Editing a nanobody against an ArsR family regulator

The target is a bacterial ArsR family transcriptional regulator: MNDICSTNCKTAQLIAANRKKISRYKNFSKAVVFYKLLGNQTRQKILLILIKSELCVCDIAESINLSVPATSQQLKMLKQAGILVQRNTGKMVYYSFANLEVEGVITSLLSNIIEKI

The starting nanobody, numbered sequentially along its chain: QVQLQESGGGLVMTGGSLRLSCAVSGRTDSLQLVAWFRQAPGKEREFVSGMNLQRGRTYSADSVKDRFTISRDKTKNTVYLQMNSLKPEDTAVYYCAAIRVNQSYDLDDPNDYNYWGQGTQVTVSS

Here is the predicted structure of the unmutated complex.
């Protein structure tokens, strides 16, 4: 008769609603790219030192102990993903978070969420 | 969407002072930078001073950095340019301009600025 633990594990209305949520979300690929960018220690170091800060490429490279060309490549990846913006003035190139919302998410992840899990 | 309105221009003697105001209205949370440009007759617009609205950092052209100070009254959504020790070569139309968040930009390039005011005339007489 009933050797199953629960008779209310699934409802057709809940399953249909969840499938609609999935089908209506358009950003899965963009979100995966974003998360893969965060899954790199060098890029995490870059994001950490840019919290509440704006730094030139040379200072970033020195801080993370990496060459300027390799650092610039990582910064351009983060810029192309919309996480960072650059500001040019004369021959200097500076990087910072694109906006406070993105910065807030990264700050919470690195400083709060990771420490608690 | 965003509107910029300059005020405070006028005629002043060499060595005098003047304070320009840029009232910012509309979606002010969509901006990362407000800056002042100036254009003298027959010349291109040139960067004078700017302020990052999110972090408060300021920037100034070398020719004015010891004499002009940019500041902000957040409660009035107004950016000011205090101009001291004015010289005849400071005579120009002064424009307020702004850049949206999420945009990389060249600080000195007028083409990277999304919003512009109408301009206010500053004349420094001998």
């Amino acid at each position: 008769m009933n050797d199953i633990c629960s008779t209310n594990c699934k409802t057709a209305q809940l399953i249909a609603a969840n499938r609609k949520k999935i089908s209506r979300y358009k950003n899965f690929s963009k979100a995966v790219v974003f998360y893969k960018l965060l899954g790199n220690q060098t890029r995490q170091k870059i994001l950490l030192i840019l919290i509440k800060s704006e730094l030139c490429v040379c200072d970033i490279a020195e801080s993370i102990n990496l060459s300027v060309p390799a650092t610039s490549q990582q910064l351009k990846m983060l810029k192309q993903a919309g996480i960072l913006v650059q500001r040019n003035t004369g021959k200097m190139v500076y990087y910072s978070f694109a906006n406070l919302e993105v910065e807030g998410v990264i700050t919470s992840l690195l400083s709060n969420i990771i420490e608690k899990i | 969407q965003v509107q910029l309105q300059e005020s405070g221009g006028g005629l002043v003697m060499t060595g005098g002072s003047l304070r320009l105001s840029c009232a910012v209205s509309g979606r002010t949370d969509s901006l990362q930078l407000v800056a002042w440009f100036r254009q003298a007759p027959g010349k291109e617009r040139e960067f004078v001073s700017g302020m990052n609205l999110q972090r408060g950092r300021t920037y100034s052209a070398d020719s004015v950095k010891d004499r002009f100070t940019i500041s902000r009254d957040k409660t009035k959504n107004t950016v000011y340019l205090q101009m001291n020790s004015l010289k005849p070569e400071d005579t120009a139309v002064y424009y307020c301009a702004a850049i949206r968040v999420n945009q990389s930009y060249d600080l000195d390039d007028p083409n990277d600025y999304n919003y512009w005011g109408q301009g206010t005339q500053v004349t420094v007489s001998s």

All structures and binding effects here are predicted by computation, not measured in a laboratory.

The first step combines R57Q in CDR2 with N102F and S104L in CDR3, and scores below the starting design. The binder's Arg57 had a salt bridge to target Glu54, while its Asn102 hydrogen-bonded to target Ala98 and Asn99, and its Ser104 to the backbone of target Gln86. Losing polar side chains may matter, but the variant has no reliable pose and no single edit can be blamed.

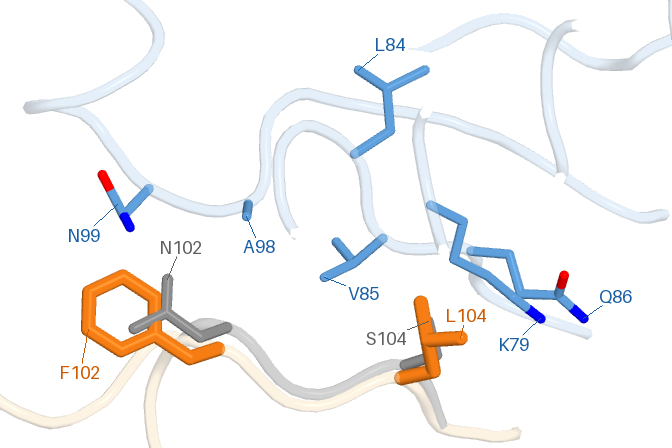
N102F and S104L overlaid on the earlier pose near Gln86, Ala98 and Asn99, with old side chains gray, new ones orange and target residues blue. Throughout, dashed lines are the polar contacts of just the one model drawn; the text goes by what most predictions agree on, which may be fewer bonds.

Y59W, in CDR2, is disfavored by the calculation. The binder's Tyr59 hydrogen-bonds to target Glu54 and Arg87 and lies against the arginine. Tryptophan is bulkier and lacks the hydroxyl, which may explain why no dependable complex emerges.

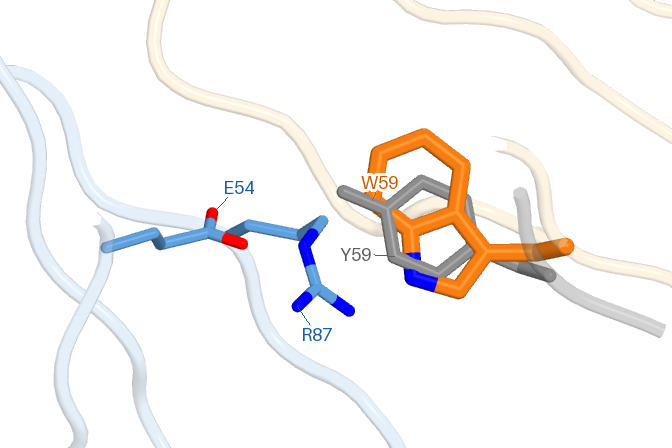
Y59W beside target Glu54 and Arg87.

Together, the CDR3 edits S104W, D106Q and D108Y score below the start. The original residues met target Gln86, Asn88 and, faintly, Thr89, respectively. All three replacements are larger, so crowding is plausible, though the pose is too uncertain to show it.

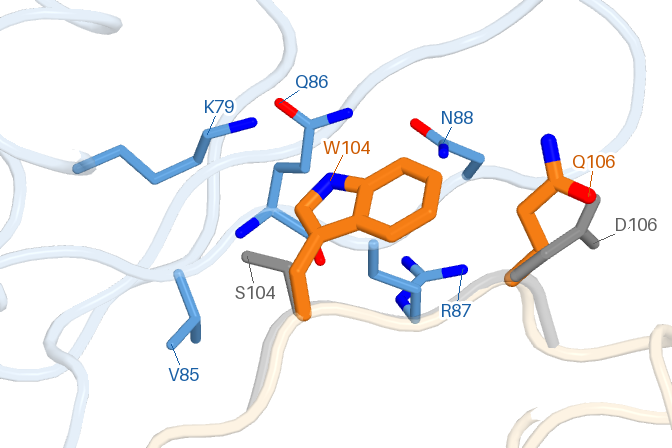
S104W and D106Q overlaid on the earlier pose near target Gln86, Arg87 and Asn88.

The calculation disfavors Y59Q, N102S and Y105L as a set. The binder's Tyr105 pairs its backbone with target Gln86 and Asn88 and, like Tyr59, rests on target Arg87. Removing both rings while shortening Asn102 could weaken several contacts at once, and no trustworthy pose results.

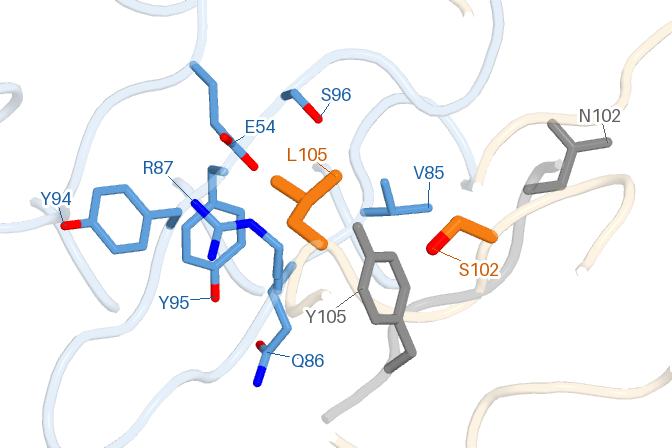
N102S and Y105L overlaid on the earlier pose near target Val85, Gln86 and Arg87.

R57N, Q103K and D106N together score above the start and become the best design so far. Binder position 57 gives up its salt bridge to target Glu54, but also stops holding a positive charge near target Arg87. Asn106 adds a hydrogen bond to its contact with target Asn88, and the binder's Leu107 now rests on Arg87. Lys103 only grazes target Val85, as the glutamine did. Less repulsion and the added bond may both help, but their shares are unknown.

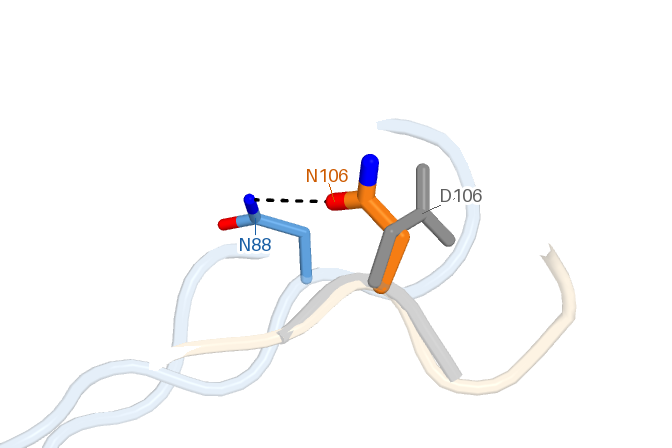
D106N beside target Asn88.

L107I, in CDR3, scores about level with the best design so far and is not kept. Isoleucine retains the backbone bond to target Asn88 and the contact with Arg87, and adds one with Thr89, while the binder's Asn106 loses its hydrogen bond. The gain and loss may cancel.

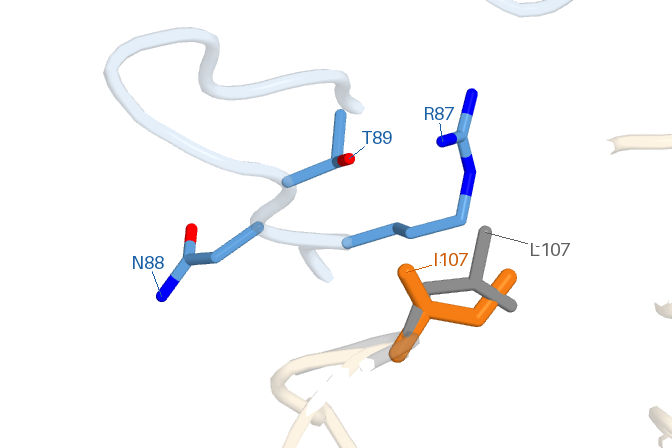
L107I with target Arg87, Asn88 and Thr89.

R55L, in CDR2, is strongly favored by the calculation and is carried forward. The binder's Arg55 formed a salt bridge with target Glu103 at the start, but by now only brushes target Lys52, Ser53, Ser96 and Phe97. Leucine settles against the loop from Lys52 to Glu54, and the binder's Asn57 gains a hydrogen bond to Glu54. A compact, uncharged side chain probably fits better here and avoids a positive charge beside Lys52.

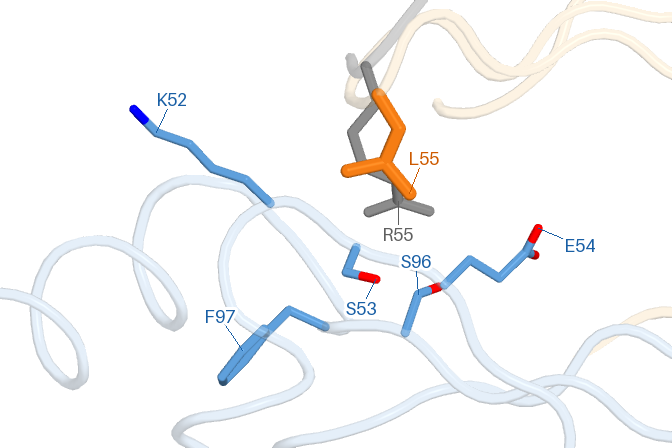
R55L with target Lys52, Ser53, Glu54, Ser96 and Phe97.

With N102G, the design scores far below the best design so far. The binder's Asn102 held target Ala98 through its backbone and also hydrogen-bonded to Asn99. Glycine has neither contact and bonds through its backbone to target Tyr94 instead, while Asn57 loses its bond to Glu54. The asparagine seems to keep this end of CDR3 in position.

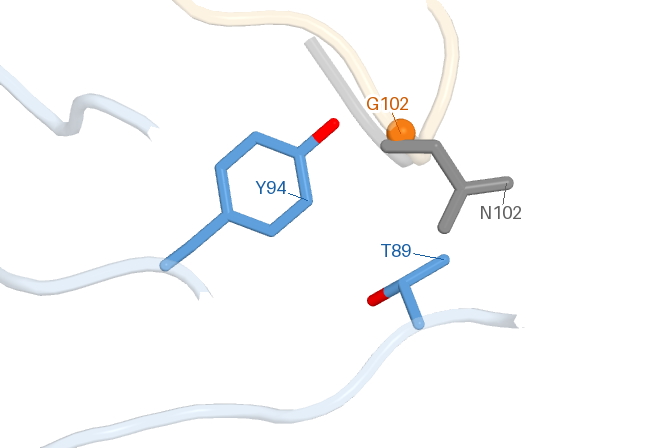
N102G near target Thr89 and Tyr94, with the old binder overlaid on the new pose.

The step combining L55V, N102R and Y105H is heavily disfavored. It shortens the side chain on the target's Lys52 loop, puts a long cation where asparagine met target Asn99, and shrinks the ring on target Arg87. With no credible pose, these effects cannot be separated.

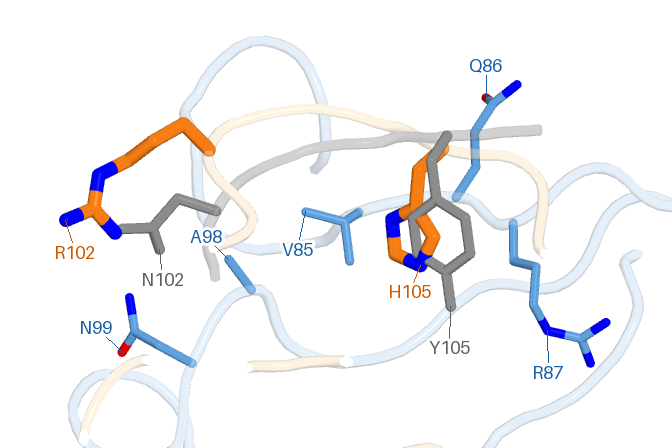
N102R and Y105H overlaid on the earlier pose near target Gln86, Arg87, Ala98 and Asn99.

Y105D alone scores far below the best design so far. Aspartate could in principle pair with target Arg87, yet no convincing complex is predicted. It lacks tyrosine's broad surface and is a poor strand former, which may undermine the backbone pairing with target Gln86 and Asn88.

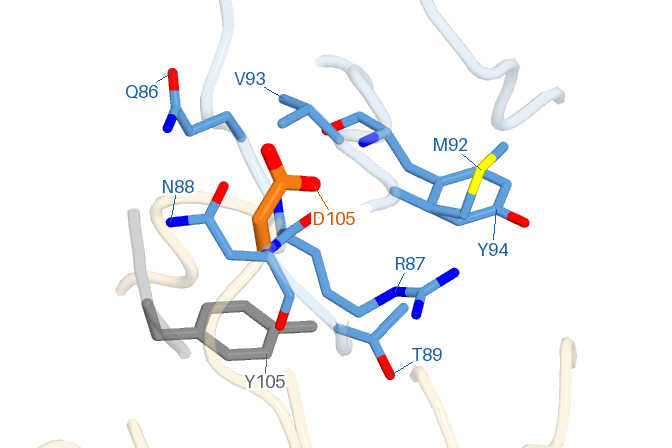
Y105D overlaid on the earlier pose near target Gln86, Arg87 and Asn88.

The calculation strongly disfavors S104N. The binder's serine sits against target Gln86 and hydrogen-bonds to its backbone. Asparagine is also polar, but its longer reach may not suit that geometry, and the binder cannot be placed reliably.

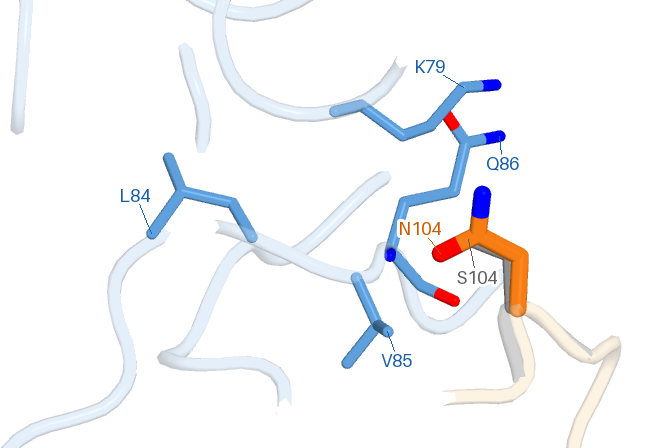
S104N overlaid on the earlier pose near target Lys79, Val85 and Gln86.

S104Y likewise scores far lower, with no dependable pose. Tyrosine keeps a hydroxyl but carries it at the end of a large ring, probably too far out to reproduce serine's bond to target Gln86.

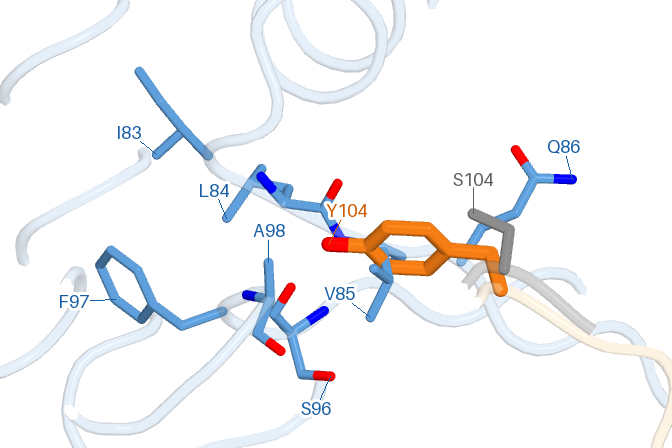
S104Y overlaid on the earlier pose near target Val85, Gln86 and Phe97.

Y59P is disfavored against the best design so far. The tyrosine's hydrogen bond to target Glu54 and its contact with Arg87 vanish, and the binder adopts a different pose in which proline merely grazes target Leu100. As with tryptophan, the missing hydroxyl may matter, and proline also constrains the backbone.

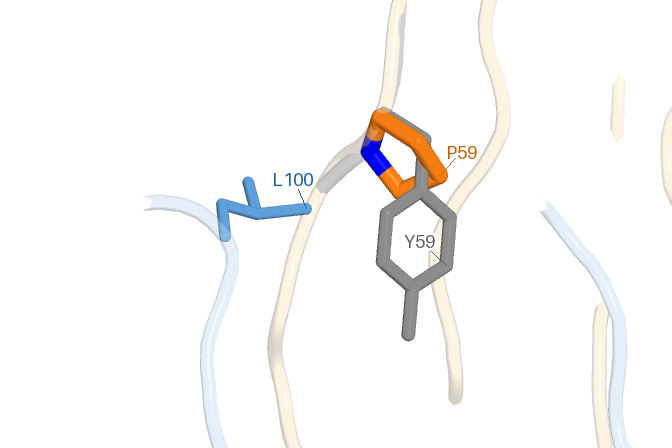
Y59P near target Leu100, with the old binder overlaid on the new pose.

For Y105S, the result is far below the best design so far. Serine preserves the backbone bonds to target Gln86 and Asn88 but no longer rests on Arg87. The pose shifts, bringing the binder's Tyr59 against target Glu54 while its Asn57 and Asn106 lose their hydrogen bonds. Backbone pairing alone appears insufficient.

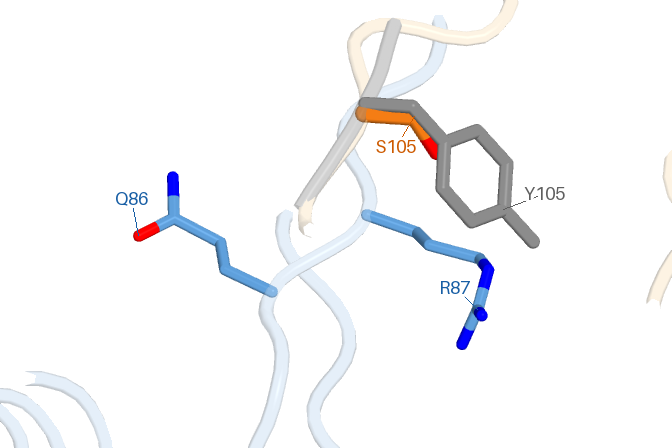
Y105S beside target Gln86 and Arg87.

S104T is strongly disfavored by the calculation. Threonine keeps both the hydrogen bond and the close contact with target Gln86, so the contacts do not explain the drop. Its extra methyl group may strain a tight site.

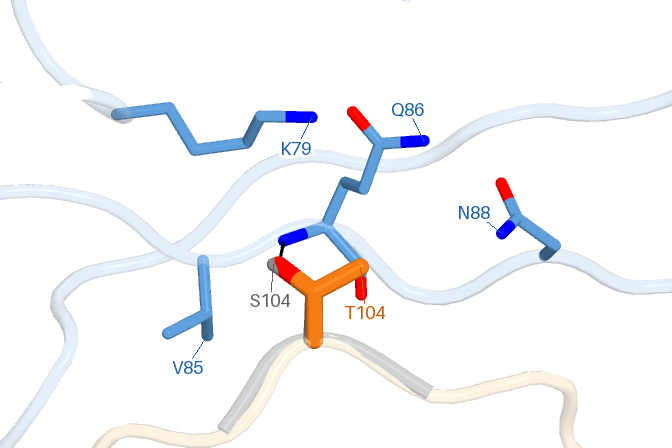
S104T with target Lys79, Val85, Gln86 and Asn88.

L107E scores above the best design so far and takes its place. Where leucine simply lay against target Arg87, glutamate forms a salt bridge, keeping the backbone bond to Asn88 and a contact with Thr89. The binder's framework Asp62 gains a salt bridge to target Lys91 and its Tyr59 moves against Glu54, although Asn57 loses its hydrogen bond. Charge complementarity with this basic patch is the likely benefit.

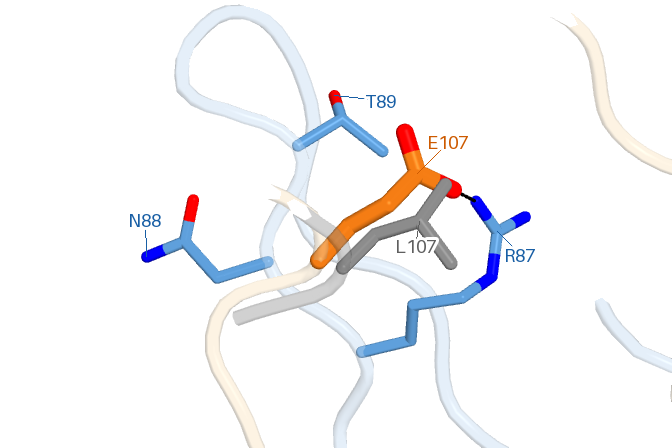
L107E with target Arg87, Asn88 and Thr89.

The calculation puts Y105V far below the new best design. Valine retains the backbone pairing and still touches target Arg87, and the binder's Val101 gains a contact with target Asn99, so no lost contact accounts for the result. Since aspartate and serine also fared poorly, the large aromatic ring itself may be what counts.

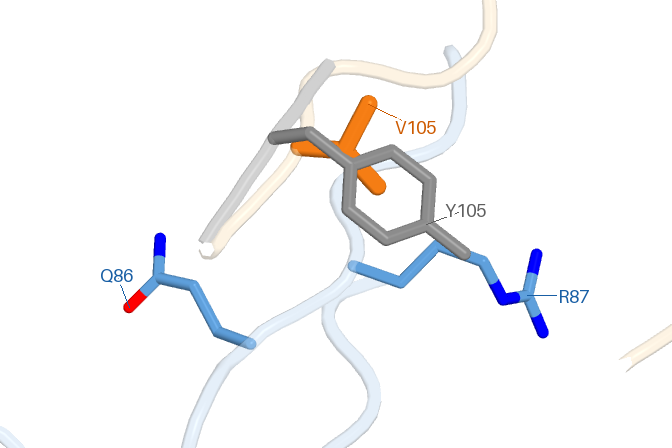
Y105V beside target Gln86 and Arg87.

S104G is heavily disfavored. Glycine loses the hydrogen bond to target Gln86 and hardly reaches it or Val85. CDR2 rearranges too: the binder's Leu55 leaves target Lys52 and Ser53 for Asn99 and Leu100, and its Gln54 trades packing on Leu100 for a backbone bond. Smallness is apparently not enough without the hydroxyl.

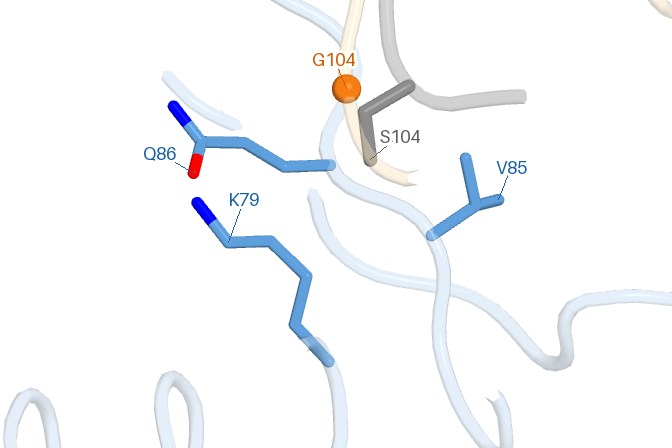
S104G with target Lys79, Val85 and Gln86.

The best design overall carries R55L, R57N, Q103K, D106N and L107E. It scores far above the start and has a confidently predicted interface: QVQLQESGGGLVMTGGSLRLSCAVSGRTDSLQLVAWFRQAPGKEREFVSGMNLQLGNTYSADSVKDRFTISRDKTKNTVYLQMNSLKPEDTAVYYCAAIRVNKSYNEDDPNDYNYWGQGTQVTVSS

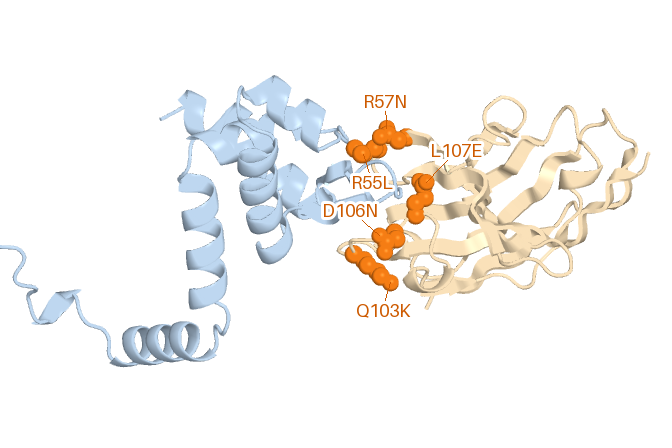
The final complex, with the target pale blue, the binder pale orange and side chains that differ from the start as orange spheres.

The predictions favor a binder whose CDR3 pairs backbone to backbone with the target strand from Gln86 to Asn88. Along that strand they prefer serine at binder position 104, tyrosine at 105 lying on target Arg87, and glutamate at 107 to meet the same arginine's charge. Asn102 holds target Ala98 and Asn99, and framework Asp62 pairs with target Lys91.

In CDR2, the predictions favor Tyr59 spanning target Glu54 and Arg87, and a compact hydrophobic Leu55 on the Lys52 loop, with Gln54 resting on target Leu100. Asn57, Lys103 and Asn106 are supported only as a group.

For predicted binding, avoid enlarging or removing the side chain at 104, shrinking Tyr105, or replacing Tyr59 or Asn102, and be wary of positive charge near target Lys52 and Arg87. Even conservative swaps that keep the same contacts can score much lower on this surface.